# Varying a minibinder against a SET domain protein

The target is a SET domain protein from Planctomycetia.

Target sequence: MHFDEGKPSRSHGERPPLSPHQAQRKHRQAKVERLEKRGLRVGRTSVGKGVFATKRIVDGTCIGQIEGRVISEQDYVSRYAFDLGDGTQLEPTAPFRFVNHSCSPNCAFEAFSFPGPTSPTIAEDATLPSPAVELSTHPAAAAPKILLYSICDIRLGEELTIDYSWPARFAIPCNCHSAHCRGWIVDSKHLAELQQLLQVRAIPDLGII

Starting binder: MIRIEIVEFDSRKDEKIIIELKESLKEMKDLDDEELKKEIKKIIKEIAKEFGVSEERVKQVKRYVQFF

Co-folded model of the target and the binder:
Amino acid sequence: MHFDEGKPSRSHGERPPLSPHQAQRKHRQAKVERLEKRGLRVGRTSVGKGVFATKRIVDGTCIGQIEGRVISEQDYVSRYAFDLGDGTQLEPTAPFRFVNHSCSPNCAFEAFSFPGPTSPTIAEDATLPSPAVELSTHPAAAAPKILLYSICDIRLGEELTIDYSWPARFAIPCNCHSAHCRGWIVDSKHLAELQQLLQVRAIPDLGII
Amino acid sequence: MIRIEIVEFDSRKDEKIIIELKESLKEMKDLDDEELKKEIKKIIKEIAKEFGVSEERVKQVKRYVQFF
């Protein structure tokens, strides 16, 4: 007489699957929790969404990697994209796509171009055999890593901002309200070019924000 | 479109700086924020002197160390 051991009981300890609305709520809550662990939140500003500190951020702190999609299409247009300098752009994802401009920013960003993978010199060192090999063949080194970092102390509740440094031909009036506002969202190195463009083109909307 | 400066990685010097930073930072995991800031400033100066690079270069490499 065989005992049937193959019939599992499902009446005890099993949770019902989440509805679509419950799954969306759980996903949003997980995003908020991850962001708060980093000391950040996304909130509203007079110009849309912004990124805010939920705890003090000390000057020189790496806040996070700006992640996104690399775009090779030359005619791609986005207010958020980063010019990678090689004819491609990075379209950032949340949260850092929401970082706003200030002419007196409290954050900056930079990219590291990783070295070529063919130098295993550190991998030959007996003190660090694994990390040196992984360093020379880093799997995520296909594109530069863009880091956002603080350039001054940032108080709890303060908005994170960067200088967008746009070319003169894309400048728009600026309302960041900083004490040293340039009046325009533009790279300060290109202010003279901007002034020349304003005189020559007689652009009717440049006086409008 | 936001312009970005690309910092090029020098595989000979920067790899050695990364290794030294990782070792030093492991020793600092139990420090409070004020002691951590003081010790980080100290090791940046020491590493810069050891490898004959600027303190700013060490700071740049340090911002990336968690990705190596």

All structures and outcomes described here come from computational predictions of the binding interface, and none has been measured.

## 1. E8→V + Y64→E

The first variant replaces E8, in the binder's strand, and Y64, in its third helix. The starting design has no reliable placement on the target, so neither residue has known partners. Swap in this pair and the binder ends up weaker in the prediction.

The variant cannot be placed reliably either, leaving no contacts to explain the decline. The starting design remains the incumbent, the best design so far.

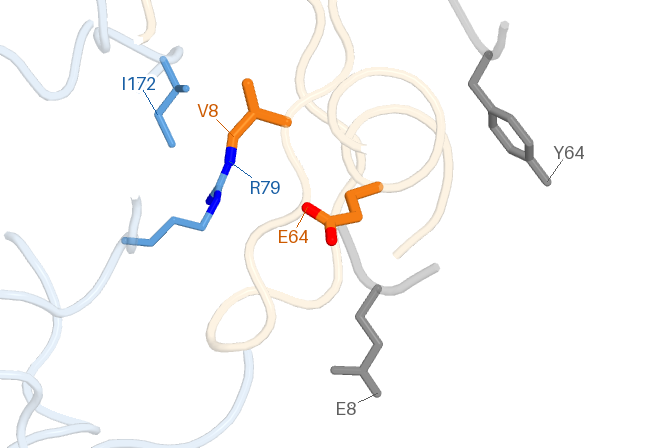
Y64→E + E8→V near target R79 and I172, with the old binder laid onto the new pose, old side chains in gray, new ones in orange and target residues in blue. The close-ups each come from a single predicted structure, whose polar contacts are dashed; some don't hold up in repeat predictions, and the text doesn't count them.

## 2. Y64→D

Here the same binder tyrosine alone gives way to a short acid. It seems that Y64→D, when placed in the incumbent, is unfavorable to predicted binding.

The pose is still uncertain. Both variants with an acid at 64 have fared worse, which suggests that the ring is preferable, though no contact shows why. Y64 stays.

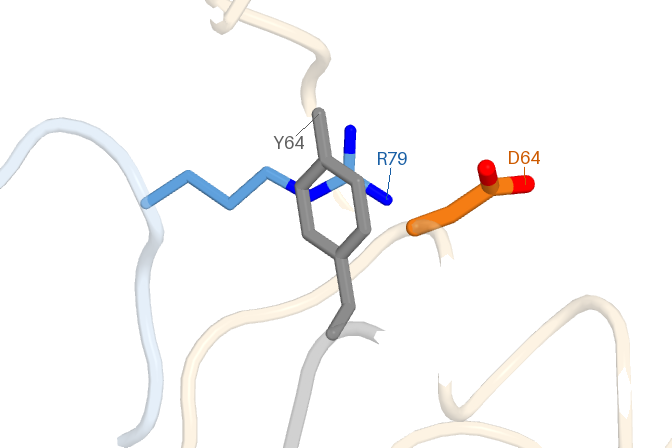
Y64→D near target R79, with the old binder laid onto the new pose.

## 3. I6→L + E15→Q

Binder I6 lies in the strand and E15 in the first helix, both without assignable partners. If these replacements are introduced, the computed verdict for binding is improvement.

A credible pose now emerges, with L6 resting against target A111, F112, S113 and P144, while Q15 finds no consistent partner. Leucine's shape may suit that surface, but the removal of a negative charge at 15 could also contribute. Both replacements are carried forward.

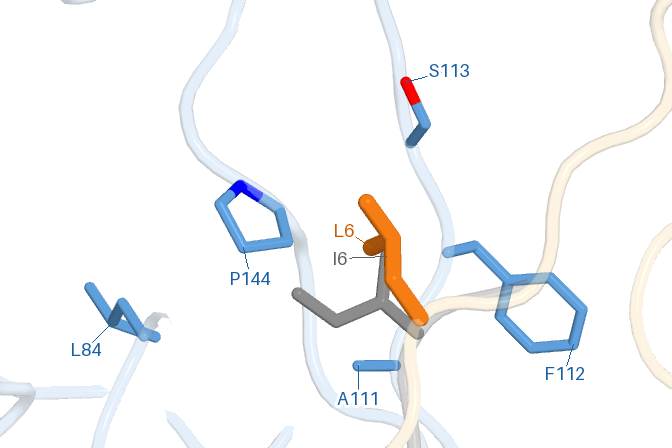
I6→L with target L84, A111, F112, S113 and P144.

## 4. I2→W + R63→W

Binder I2, in the N-terminal loop, lies against target F82 and F109 and makes main-chain hydrogen bonds to A81 and D83. R63, on the binder's third helix, forms a salt bridge with target E110 and leans on Y149. The modelled affinity conferred by the two tryptophans trails far behind that of the incumbent.

The binder loses its defined pose. Tryptophan might crowd the site at 2 and cannot supply the charge at 63, but this variant does not separate those effects. It is set aside.

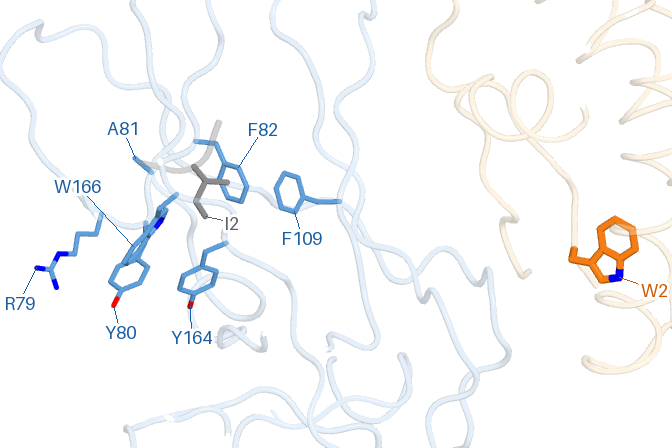
I2→W with target R79, Y80, A81, F82, F109, Y164 and W166, the variant laid onto the earlier design's pose.

## 5. M1→K

The binder's first residue hydrogen-bonds through its backbone to target R79 and touches D83 and Q89. Swap in lysine and the result is a weaker predicted binder.

One might expect lysine to pair with target D83, yet no dependable pose survives. Methionine's uncharged side chain probably sits better here, and M1 is retained.

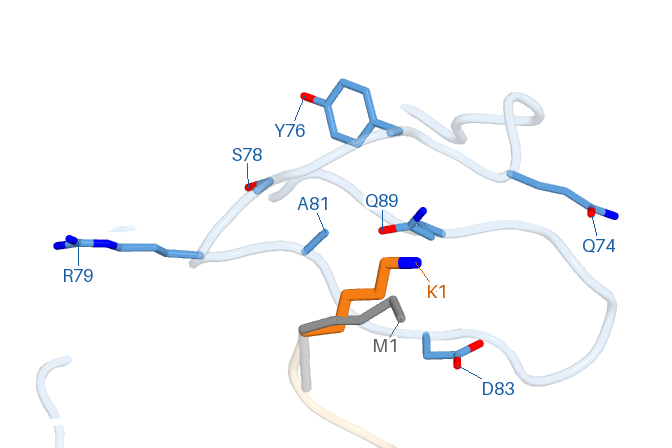
M1→K with target Q74, Y76, S78, R79, A81, D83 and Q89.

## 6. R63→W

This time only binder R63, the partner of target E110 and Y149, is replaced. In the model, the tryptophan appears strongly unfavorable to binding.

The pose dissolves again, so this replacement alone could account for variant 4, and the effect of W2 remains unknown. An indole might pack against a tyrosine, but it cannot balance a glutamate's charge. R63 stays.

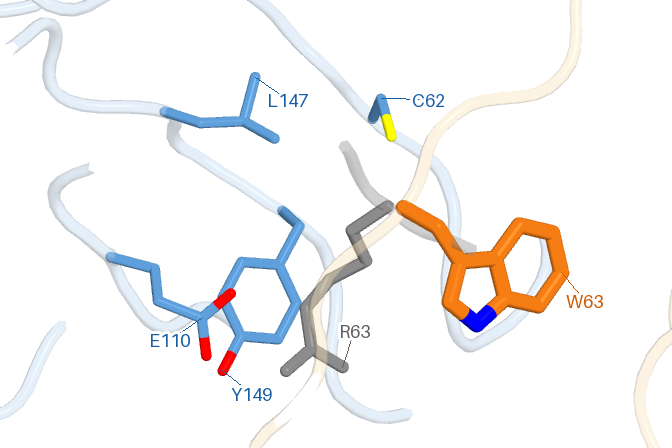
R63→W with target C62, E110, L147 and Y149, the variant laid onto the earlier design's pose.

## 7. L6→V + F9→L + E34→R

In the binder's strand, L6 meets target A111, F112, S113 and P144, and F9 meets F112. Binder E34, on the second helix, only grazes target R56. With all three replacements introduced, the predicted verdict is essentially no change.

V6 keeps only target S113 and P144, L9 still reaches F112, and R34 has no stable partner. Elsewhere, binder I4 picks up target F109 and I146, binder V7 and Q60 lose target E110, and binder K37 no longer sits by the like-charged target R56. Gains and losses may cancel, and the incumbent stands.

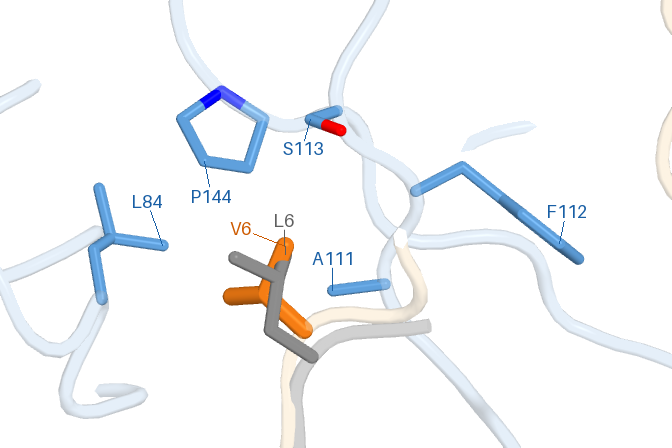
L6→V with target L84, A111, F112, S113 and P144.

## 8. I2→M + I4→P + F67→S

In the binder's N-terminal loop, I2 contacts target F82 and F109, while I4 covers F82, D83, L84 and A111. Binder F67, on the third helix, lies over target C62, G64, Q65 and L147. The computed affinity conferred by this set exceeds that of the incumbent.

M2 preserves the earlier contacts and extends to target Y80 and Y164. P4 lies on target F109, E110 and A111, and S67 hydrogen-bonds to target K145 while still touching L147. Binder L6 gives up target F112, S113 and P144, but binder E5 and F9 gain backbone bonds to target A111 and S113, respectively, and F9 reaches F114.

Fuller packing in the aromatic pocket and longer strand pairing are plausible reasons, though no single replacement can be credited. All three are kept.

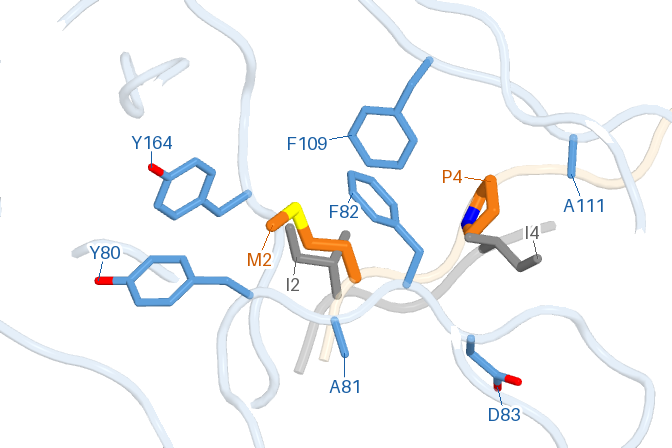
I2→M + I4→P with target Y80, A81, F82, D83, F109, A111 and Y164.

## 9. F9→L + D33→P

Binder F9 now sits against target F112 and F114, with its backbone bonded to S113. D33, on the binder's second helix, touches target V58. Swap in leucine and proline and the binder is expected to end up stronger.

L9 reproduces the phenylalanine's contacts, and P33 rests on target R56. Since L9 also appeared in the neutral variant 7, proline is a tempting explanation, but the background and accompanying replacements differ. Both join the incumbent.

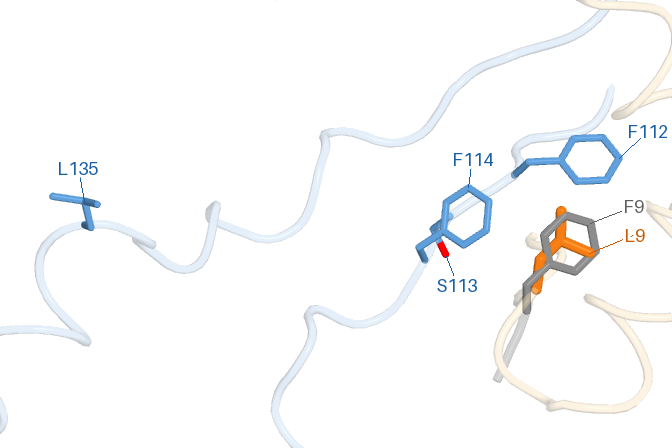
F9→L with target F112, S113, F114 and L135.

## 10. V7→A

Binder V7 pairs through its backbone with target A111 and S113 and packs against E110 and F112. Trimming it to alanine seems unfavorable to modelled binding.

A7 holds the backbone bonds and the F112 contact but loses E110. New contacts from binder P4 to target I146 and from binder Q60 to target E110 evidently do not compensate. Valine's branched side chain probably both fills the space and favors a strand conformation, and it is retained.

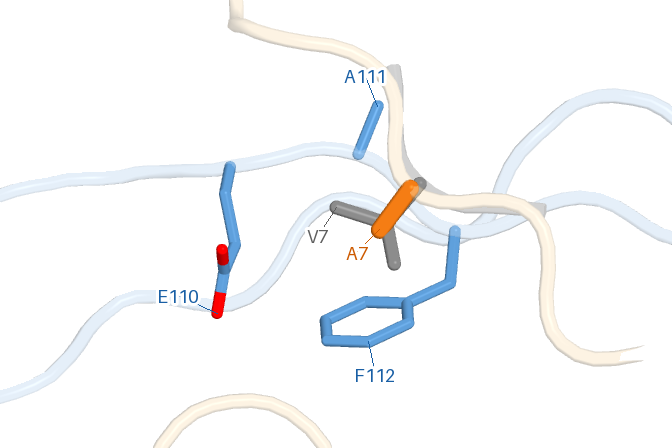
V7→A with target E110, A111 and F112.

## 11. R3→H + K62→W + R63→E

Three basic binder residues change together. R3, in the N-terminal loop, forms a salt bridge with target D83. On the third helix, K62 hydrogen-bonds to the backbone of target G60, and R63 engages E110 and Y149. If this set is introduced, the computed verdict is severe impairment.

No convincing pose remains. An acid at 63 would be expected to repel target E110, consistent with a need for arginine, although the other replacements also threaten polar contacts. None is kept.

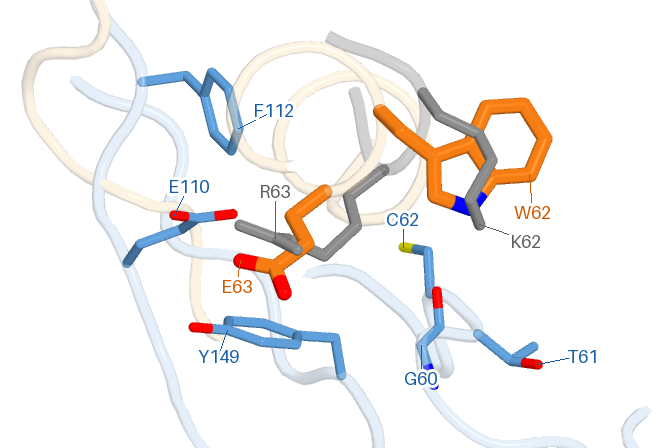
R63→E + K62→W with target G60, T61, C62, E110, F112 and Y149, the variant laid onto the earlier design's pose.

## 12. E8→R + L9→A + D10→M

Toward the end of the binder's strand, E8 brushes target S113, and L9 packs against F112 and F114 while bonding to S113. Binder D10, in the following loop, touches target P115. The predicted affinity of this variant falls well short of the incumbent's.

Its placement becomes uncertain. Alanine would cover the two target rings less well than leucine or phenylalanine, but removing two acids and adding a base could matter as much. The incumbent is unchanged.

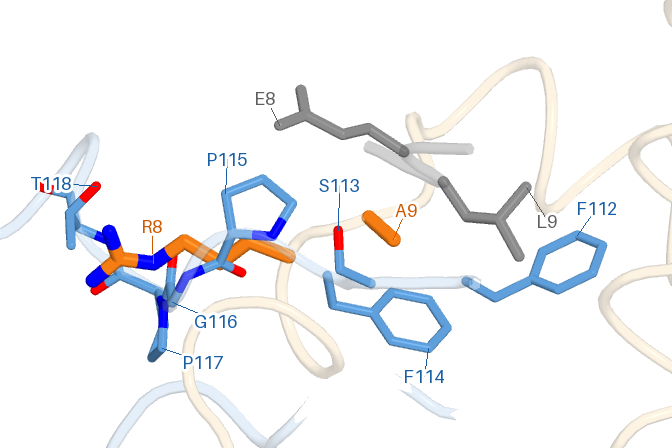
E8→R + L9→A with target F112, S113, F114, P115, G116, P117 and T118, the variant laid onto the earlier design's pose.

## 13. M2→Y + E34→Y + K37→H

Binder M2 occupies the pocket of target Y80, F82, F109 and Y164. On the binder's second helix, E34 now forms a salt bridge with target R56, and K37 bridges to target D153, touches V58 and lies near R56. Swap in these three and the modelled binder ends up much weaker.

The model no longer settles on a pose. The loss of charge pairing could be responsible, as could a tyrosine hydroxyl that the pocket cannot accommodate. All three replacements are dropped.

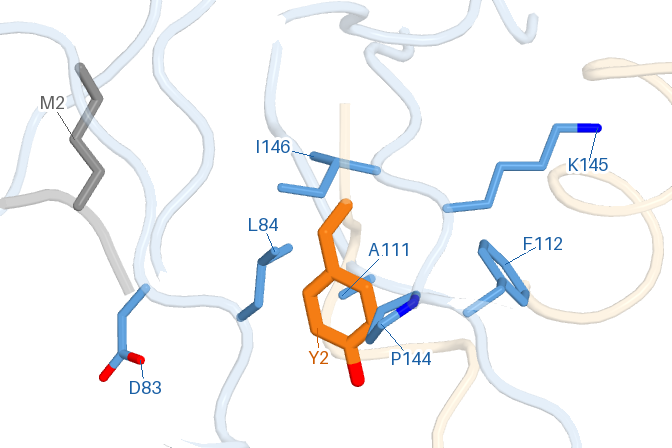
M2→Y with target D83, L84, A111, F112, P144, K145 and I146, the variant laid onto the earlier design's pose.

## 14. E34→D

This replacement shortens the binder acid paired with target R56 by one methylene. It seems that E34→D, when placed in the incumbent, is favorable to predicted binding.

The salt bridge persists, and binder Q66 gains packing against target C62. Aspartate may hold the charge pair with less flexibility or let the helices settle a little differently. D34 is carried forward.

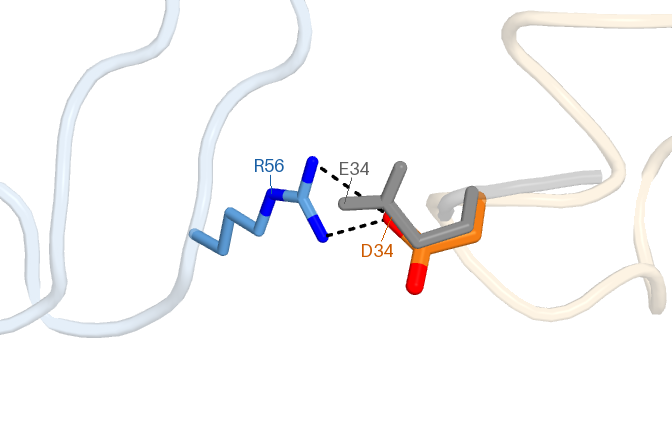
E34→D with target R56.

## 15. M2→F + E5→R + R12→E

Binder M2 sits among the target's aromatic rings, and E5, in the same loop, makes a backbone bond to target A111. R12, on the binder's first helix, has no lasting partner. If these replacements are introduced, the model's verdict is improvement.

F2 keeps methionine's contacts and adds target I162. R5 preserves the backbone bond, and E12 stays unengaged. Binder L6 gains target A111, while binder Q60 loses target F112. Phenylalanine plausibly fills the pocket better, though the charge reversals may contribute. It also shows that a ring can fit at 2 in the model, so aromaticity alone is unlikely to explain variants 4 and 13. All three are kept.

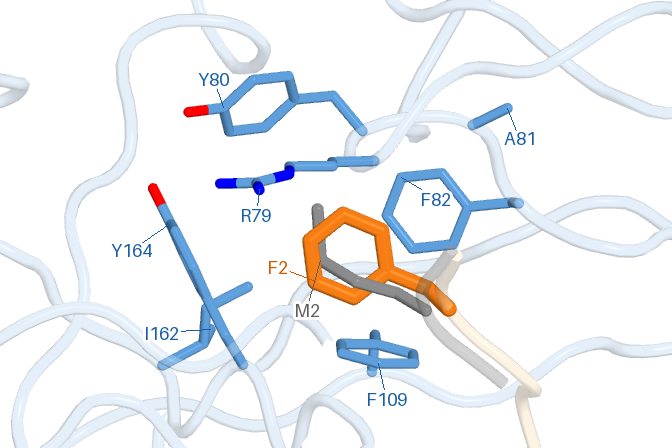
M2→F with target R79, Y80, A81, F82, F109, I162 and Y164.

## What the target wants

Variant 15 is the best design overall, with a confidently modelled interface and far better predicted binding than the start.

Final binder: MFRPRLVELDSEKDQKIIIELKESLKEMKDLDPDELKKEIKKIIKEIAKEFGVSEERVKQVKRYVQSF

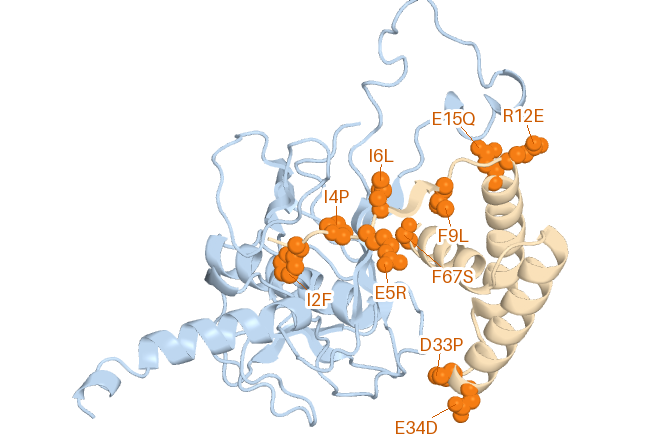
The whole final complex, with the target in pale blue, the binder in pale orange and side chains that differ from the start as orange spheres.

The predictions favor an extended N-terminal segment whose backbone pairs with target R79, A81, D83, A111 and S113. Binder position 2 suits a hydrophobic side chain, with phenylalanine in the best design filling the pocket of target Y80, F82, F109, I162 and Y164. Around it, they favor methionine at 1, accommodate proline at 4, and prefer valine at 7 and leucine or phenylalanine at 9 against target F112 and F114.

The binder's helices supply the charge pairs: R63 with target E110, an acid at 34, preferably aspartate, with target R56, and K37 with target D153. Binder Y64 packs against target F112, while binder K62, Q66 and S67 hydrogen-bond to target G60, C62 and K145, respectively.

The clearest replacements to avoid are tryptophan at 63, lysine at 1 and alanine at 7, along with aspartate at 64, tested only in the starting design. Tryptophan or tyrosine at 2, glutamate at 63 and alanine at 9 are suspect, but each fared poorly only alongside other replacements.